Nanobody mutations against autophagy-related protein 8

The target is autophagy-related protein 8, a ubiquitin-like protein involved in forming autophagosomes. The site spans an exposed strand, the helices on either side of it and nearby loops.

Target sequence: MRSKFKDEHPFEKRKAEAERIRQKYADRIPVICEKVEKSDIATIDKKKYLVPADLTVGQFVYVIRKRIKLSPEKAIFIFVDEVLPPTAALMSSIYEEHKDEDGFLYITYSGENTFGDL

Starting nanobody sequence: EVQLLESGGGEVQPGGSLRLSCAASGFDFETIFTSWYRQAPGKQREWVSTINDDGSIEYAESVKGRFTISRDNAKNTLYLQMSSLRAEDTAVYYCARFGLGTIGDYGAGEEVWGQGTLVTVKP

Predicted structure:
Amino acid sequence: MRSKFKDEHPFEKRKAEAERIRQKYADRIPVICEKVEKSDIATIDKKKYLVPADLTVGQFVYVIRKRIKLSPEKAIFIFVDEVLPPTAALMSSIYEEHKDEDGFLYITYSGENTFGDL
Amino acid sequence: EVQLLESGGGEVQPGGSLRLSCAASGFDFETIFTSWYRQAPGKQREWVSTINDDGSIEYAESVKGRFTISRDNAKNTLYLQMSSLRAEDTAVYYCARFGLGTIGDYGAGEEVWGQGTLVTVKP
């Protein structure tokens, strides 16, 4: 699934913005977080975030749950490069391994634990 | 302004126990989770444990079964009970508080860190 953020913003503008963020906020990860299109989970009102480098994947997910006001019994999953990252991994580790060429880390979320299923 | 102060560190023999405390004071954002981290000399900081505002708890695999996180909301204090300590647990331990704005627009997020307390497990 192609990111709407990439569709709406040219590569050079995305790259310049990510570089500016990293230079100004060295301890933050620039993240684009978008819903998998066909998922019925609530759509978050923002897609562009600064995420503390020391935050775990699980902590990031907890904040997303809070922002979309997801009921405690409902599941949410995040995907990086179409796979579920380990919940105990630091966002900084995920960033170094999976950052896009434009310097953003692209994350998708879904109510389903399989990326791109149908 | 919120301040976090860790205490309870010290020297201990392998297999020993320590209880760390993290006292919070002042006004801040609404905390949605609090965590312990640690940093050994020459290593990157690593996550240890988190307790969320809904009471759910998570541990790093390396400390499961040996460490217990808890909190006392009346005292505004976070605890880490450490047992079966090993040499690899030697580190400076930090507590941190996080609010909903931890993931924020370009600017300071809702997070506060303590200054740390040293735990040394002697061989």
């Amino acid at each position: 699934m192609r990111s709407k953020f990439k569709d709406e913003h040219p590569f050079e503008k995305r790259k310049a913005e990510a570089e500016r963020i990293r230079q100004k906020y060295a301890d933050r990860i620039p993240v684009i977080c978008e819903k998998v299109e066909k998922s019925d989970i609530a759509t978050i009102d923002k897609k562009k975030y600064l995420v503390p480098a020391d935050l775990t994947v699980g902590q990031f997910v907890y904040v997303i749950r809070k922002r979309i006001k997801l009921s405690p019994e409902k599941a949410i999953f995040i995907f990086v490069d179409e796979v579920l990252p380990p919940t105990a991994a630091l966002m900084s580790s995920i960033y170094e391994e999976h950052k896009d060429e434009d310097g953003f880390l692209y994350i998708t979320y879904s109510g389903e634990n399989t990326f791109g299923d149908l | 302004e919120v301040q976090l102060l860790e205490s309870g560190g010290g020297e201990v023999q392998p297999g020993g126990s320590l209880r760390l405390s993290c006292a919070a004071s002042g006004f801040d954002f609404e905390t949605i989770f609090t965590s312990w981290y640690r940093q050994a000399p020459g290593k990157q900081r690593e996550w240890v444990s988190t307790i969320n505002d809904d009471g759910s708890i998570e541990y790093a695999e390396s400390v499961k079964g040996r460490f217990t996180i808890s909190r006392d909301n009346a005292k505004n204090t976070l605890y880490l009970q450490m047992s079966s300590l090993r040499a690899e647990d030697t580190a400076v331990y930090y507590c941190a508080r996080f609010g909903l704005g931890t993931i924020g627009d370009y600017g300071a997020g809702e997070e506060v860190w303590g200054q740390g307390t040293l735990v040394t497990v002697k061989p």

Residues are numbered sequentially along each chain, without an antibody numbering scheme. At the start, the binder's CDR3 lies along target residues K46 to P52, while CDR1 and CDR2 face the target helix bearing Q59, Y62 and K66. The binder's framework meets the loop around target D54.

Every structure and outcome here is a prediction, with no affinity measurement behind it. Each mutant is made from the running best, initially the starting nanobody, and compared with it.

1. What does G104Y do in CDR3? The modelled interaction gets weaker, so glycine stays. Both residues form a backbone hydrogen bond with target L50, and tyrosine adds packing and a hydrogen bond with target R67. However, binder L100 loses its contact with target K66 and its backbone bond to R67. Making room for the ring may cost the loop more than the new contacts return.

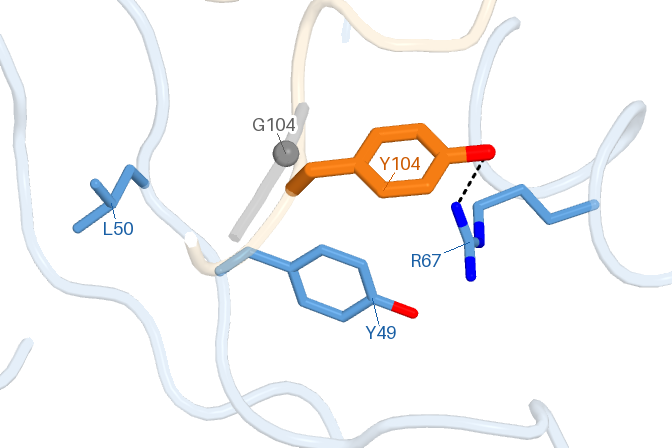
G104Y is shown with the old residue in gray, the new side chain in orange and target Y49, L50 and R67 in blue. Only one of the repeated predictions is pictured each time, with dashes for its possible hydrogen bonds; the text counts only contacts that most of the models share.

2. How does the CDR2 mutation T50V fare? It leaves the modelled interaction about the same and is not carried forward. Threonine hydrogen-bonds to target Q59, whereas valine, similar in size but without a hydroxyl, only grazes it. That particular bond seems to contribute little.

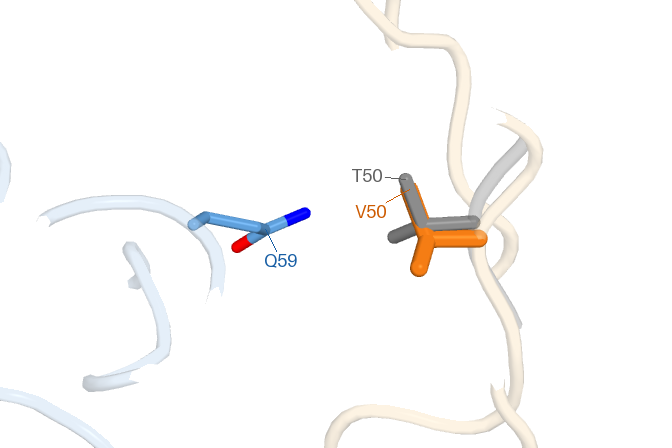
T50V is shown beside target Q59.

3. What follows from Y106P in CDR3? The modelled interaction becomes far weaker. Tyrosine hydrogen-bonds to target E17 and nestles among I21, Y25, K48 and L50. Proline holds no lasting contact, and the binder shifts, gaining some contacts and losing others. Removing the aromatic ring probably takes away an anchor, and proline's constrained backbone may add to the damage.

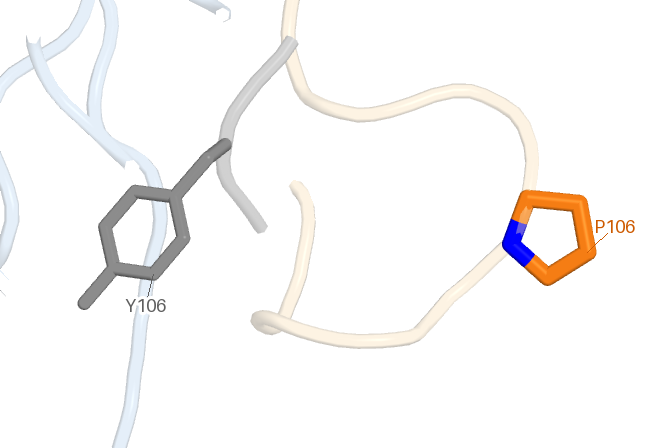
Y106P is shown with the previous binder overlaid on the new pose.

4. What happens with F98Q, near the start of CDR3? This mutant has a weaker modelled interaction. Phenylalanine rests against target L55, while glutamine only brushes P52, L55 and Q59. Binder L100 also lets go of target K66 and R67. A flexible polar side chain likely covers the hydrophobic L55 surface less well than a ring.

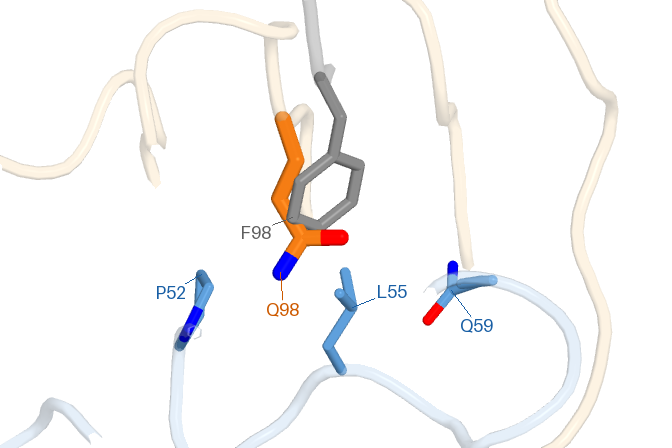
F98Q appears with target P52, L55 and Q59.

5. How does the interface respond to I32Y in CDR1? The modelled interaction weakens sharply. Isoleucine lies against target Y62 and K66, but tyrosine finds no stable contact. In the binder's CDR3, L100 exchanges target R67 for V63, and T102 loses target L55. The longer, rigid side chain may be unable to settle against the helix.

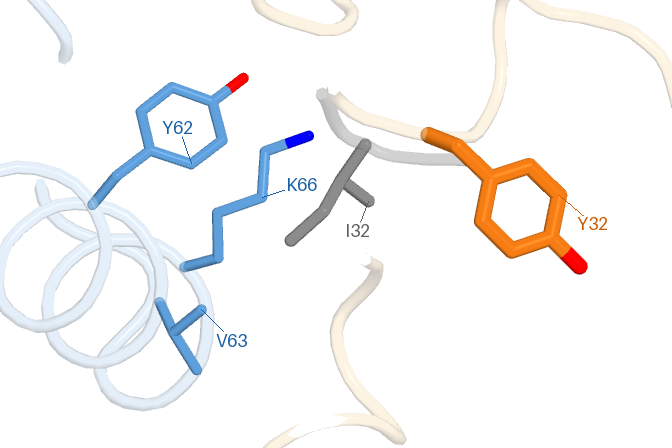
I32Y is drawn with target Y62, V63 and K66.

6. What is the effect of D105W in CDR3? The result is a much weaker modelled interaction. Aspartate lies against target K46 and forms a salt bridge with it. The tryptophan mutant cannot be placed reliably on the target, so its contacts are unknown. Losing a negative charge beside lysine and adding so much bulk are both plausible causes.

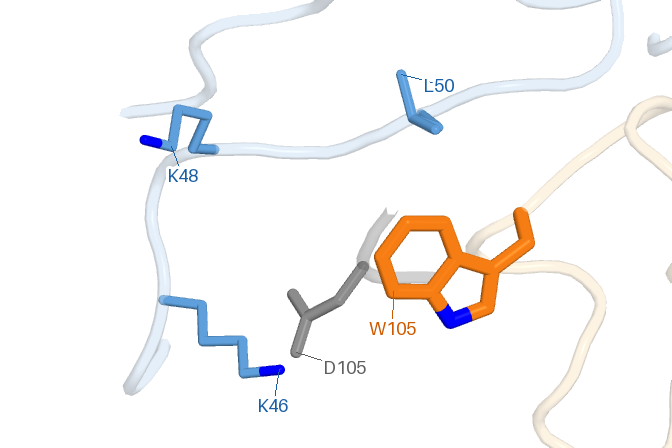
The D105W mutant is overlaid on the earlier pose, with target K46, K48 and L50.

7. What does F33I do in CDR1? It makes the modelled interaction far weaker. Phenylalanine sits among target L55, Q59, Y62 and V63, and with isoleucine no dependable binding arrangement emerges. Hydrophobicity alone appears insufficient, perhaps because a shorter, branched side chain cannot span the surface that the flat ring covers.

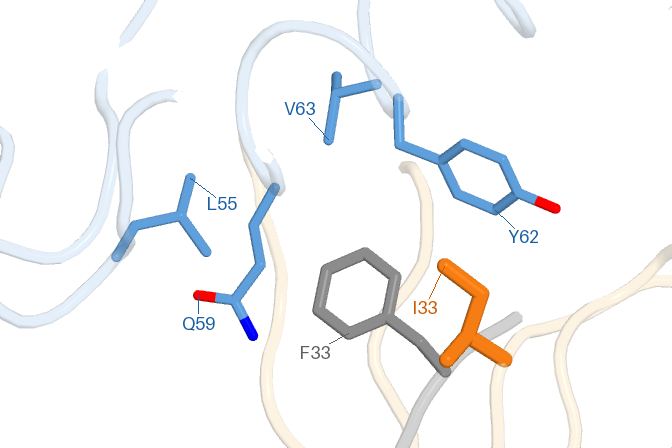
F33I is shown with target L55, Q59, Y62 and V63.

8. How does L100Q in CDR3 compare? The modelled interaction is essentially unchanged, and leucine is retained. Leucine touches target K66 and R67, and its backbone hydrogen-bonds to R67. Glutamine keeps only the K66 contact. This suggests that the links from this position to R67 are dispensable, so their loss in other mutants is unlikely to explain those outcomes alone.

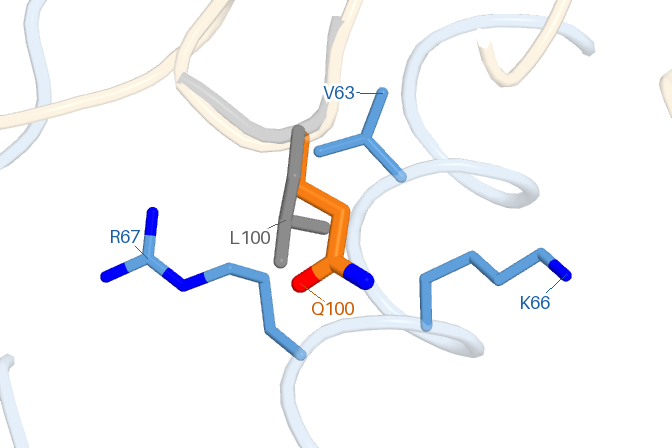
L100Q appears beside target V63, K66 and R67.

9. What comes of F33W in CDR1? The modelled interaction gets much weaker. Phenylalanine's seat against target L55, Q59, Y62 and V63 gives way to an uncertain placement of the whole binder. Tryptophan is still aromatic, but its fused rings may be too large for the space.

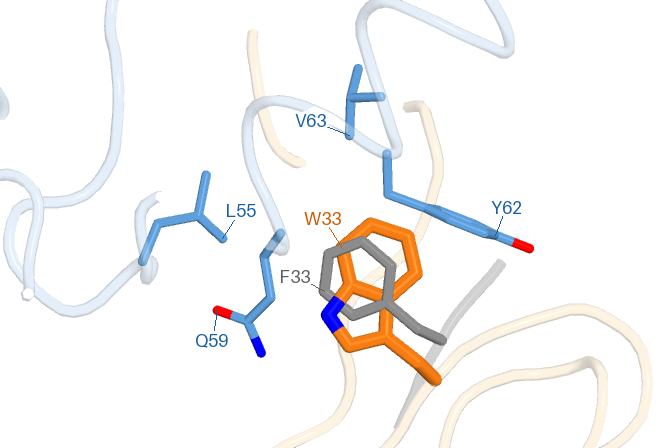
F33W is drawn with target L55, Q59, Y62 and V63.

10. Where does T50Y in CDR2 lead? It gives a weaker modelled interaction. Tyrosine leans on target Q59 in place of threonine's hydrogen bond. Binder Y37 also loses its bond to Q59, binder F33 its contact with target Y62, and binder L100 its backbone bond to target R67. Since valine is tolerated here, bulk that disturbs the neighbours is a likelier cause than the missing threonine hydroxyl.

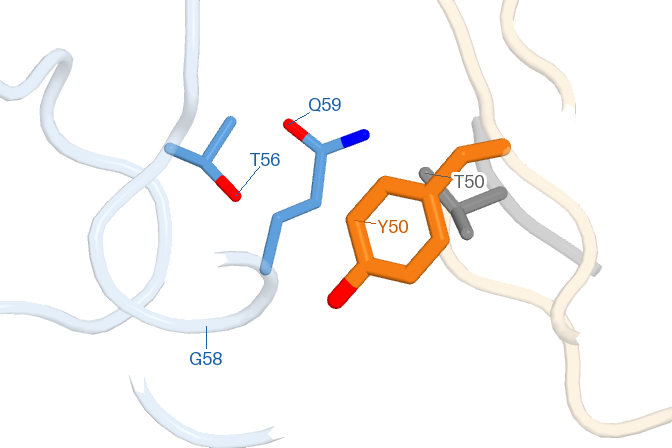
T50Y is shown with target T56, G58 and Q59.

11. What about F33Y in CDR1? The modelled interaction is far weaker. Tyrosine adds only a hydroxyl to the ring that meets target L55, Q59, Y62 and V63, yet no trustworthy pose results. There may be neither room nor a polar partner for that group. Together with isoleucine and tryptophan, this points to a space closely matched to phenylalanine.

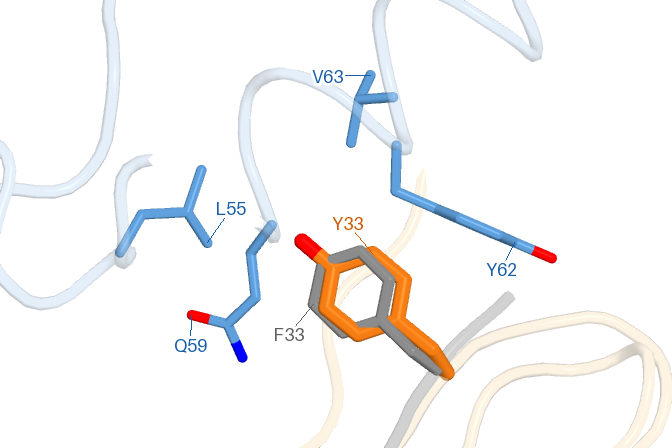
The F33Y mutant is overlaid on the earlier pose, with target L55, Q59, Y62 and V63.

12. How does S35M in CDR1 turn out? It weakens the modelled interaction, leaving the starting nanobody as the running best. Serine's hydrogen bond to target Q59 becomes a packing contact. Binder F98 gains target P52, but binder I32 and D54 slip off target Y62, and binder L100 loses its backbone bond to target R67. Methionine's length may nudge the nearby loops away from the helix.

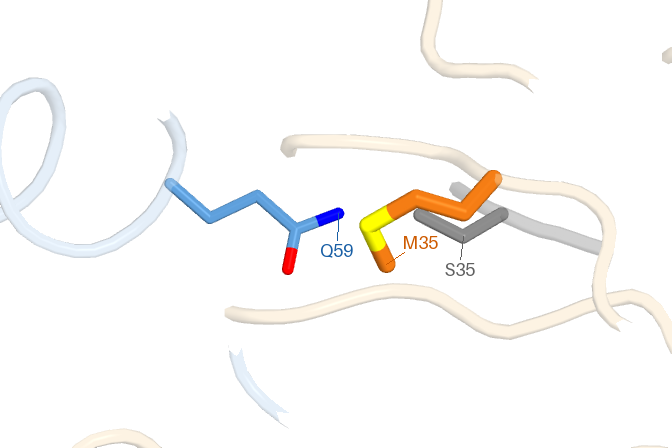
S35M appears next to target Q59.

13. What happens with G107I in CDR3? The modelled interaction gets far stronger, and this mutant becomes the running best. Glycine only skims target Y25 and L50. Isoleucine fits against target K46, Y49 and R67, while its backbone hydrogen-bonds to those of K48 and L50, as neighbouring strands do in a sheet. That combination probably seats the loop more securely. Other contacts shift too: binder F98 gains target P52, binder D54 gains a backbone bond to target Y62, and binder F33 loses target V63. Binder L100 picks up V63 while giving up target K66 and its backbone bond to R67.

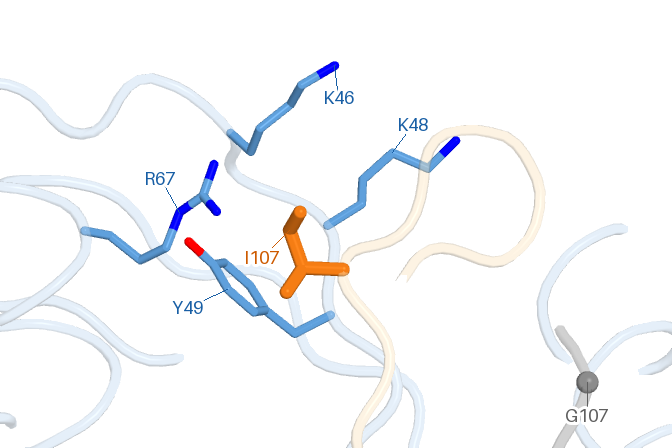
G107I is shown with target K46, K48, Y49 and R67, with the previous binder overlaid on the new pose.

14. What is the effect of N52Y in CDR2? A stronger modelled interaction results, so N52Y joins G107I in the running best. Asparagine contacts target Y62, and tyrosine keeps that contact while also reaching Q59. Its broad ring plausibly covers more of the helix face without displacing other binder residues.

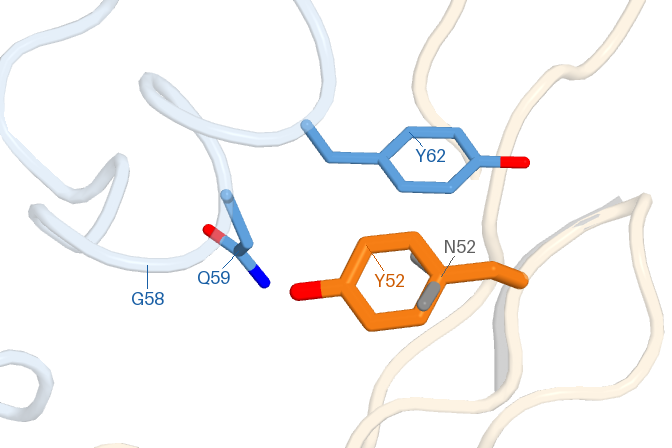
N52Y is drawn with target G58, Q59 and Y62.

15. How does E58T in CDR2 fare? The modelled interaction holds roughly level, and the mutation is left out. Glutamate makes only glancing contact with target G58, and threonine has no persistent partner. The position seems too peripheral for this change in charge and length to matter.

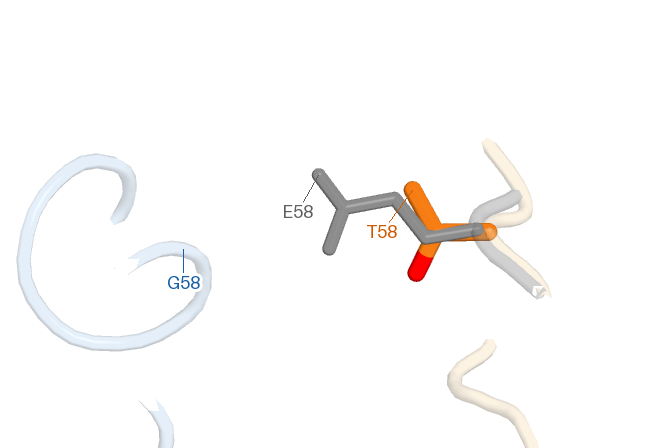
E58T is shown with target G58.

16. What does Y106F do in CDR3? There is no clear change in the modelled interaction, so tyrosine stays. In the running best, it is surrounded by target E17, I21, K48, Y49, L50 and F104. Phenylalanine preserves all that packing and loses only the hydrogen bond to E17. Set beside the proline result, this suggests that the ring matters more than its hydroxyl.

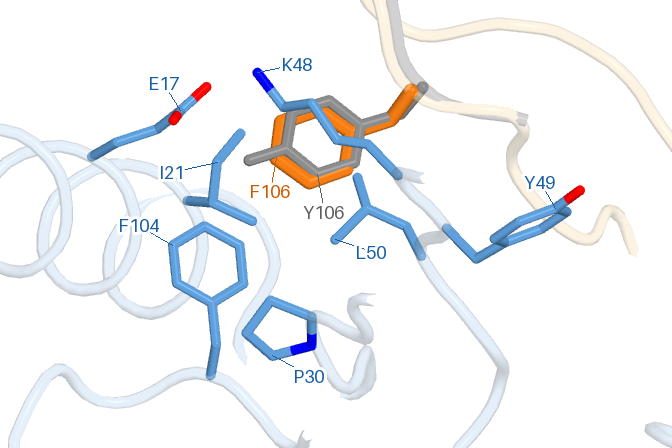
Y106F appears among target E17, I21, P30, K48, Y49, L50 and F104.

17. What follows from G109I in CDR3? The modelled interaction strengthens, and the mutation is added to the running best. Glycine's backbone hydrogen-bonds to target R28 and to the backbone of L50. Isoleucine keeps these bonds and extends a side chain against target V51, P52, L55 and V63. The gain likely comes from filling a hydrophobic hollow beside an already well-placed backbone.

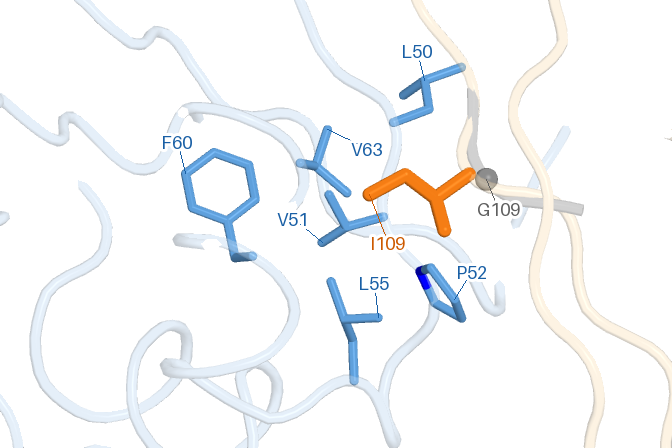
G109I is drawn with target L50, V51, P52, L55, F60 and V63.

18. How does Y106F behave with binder I109 in place? The modelled interaction again stays about the same, and tyrosine is kept. Phenylalanine gives up the hydrogen bond to target E17 but still lies against E17, I21, K48, Y49, L50 and F104. The hydroxyl appears optional in this setting too.

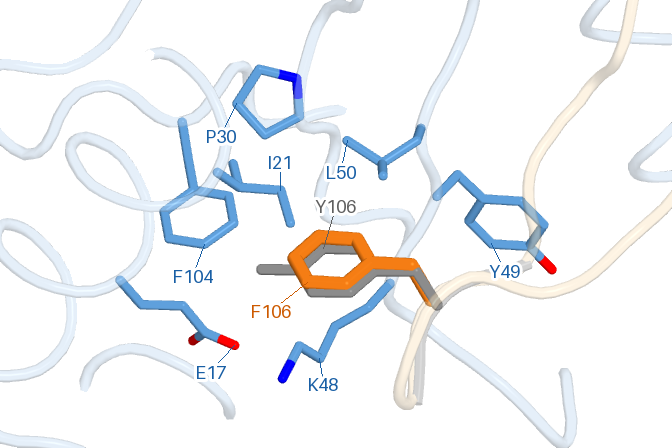
Y106F is shown with target E17, I21, P30, K48, Y49, L50 and F104.

The best design overall is N52Y/G107I/G109I. Its interface is confidently predicted, and its modelled interaction is far stronger than that of the start. Its CDR3 also sits differently: binder I103 now meets target Y25 and L50, and binder D105 pairs with target K48 instead of K46.

Best design sequence: EVQLLESGGGEVQPGGSLRLSCAASGFDFETIFTSWYRQAPGKQREWVSTIYDDGSIEYAESVKGRFTISRDNAKNTLYLQMSSLRAEDTAVYYCARFGLGTIGDYIAIEEVWGQGTLVTVKP

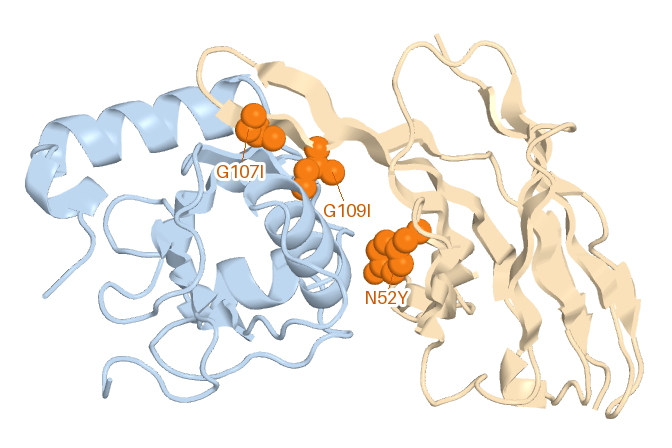
The whole complex shows the target in pale blue and the binder in pale orange, with the side chains of N52Y/G107I/G109I as orange spheres.

Against this target, the predictions favor a CDR3 that pairs its backbone with the target strand at K48 and L50 and covers the adjoining surfaces with hydrophobic side chains. On the binder, that means tyrosine or phenylalanine at 106, isoleucine at 107 and 109, and phenylalanine rather than glutamine at 98. An acidic residue at binder 105 appears to suit the nearby target lysines, though tryptophan is the only alternative tried.

Along the target's Q59 to K66 helix, they favor binder I32, F33 and Y52, with small side chains at 35 and 50. Binder framework residues Y37, R45, W47 and W113 meet the target around D54 and T56, but their contribution is untested. Binder positions 58 and 100 tolerate the polar replacements tried. The binder changes predicted to be worth avoiding are replacing F33, even with a close relative, putting proline at 106, and adding bulk at 32, 35, 50, 104 or 105.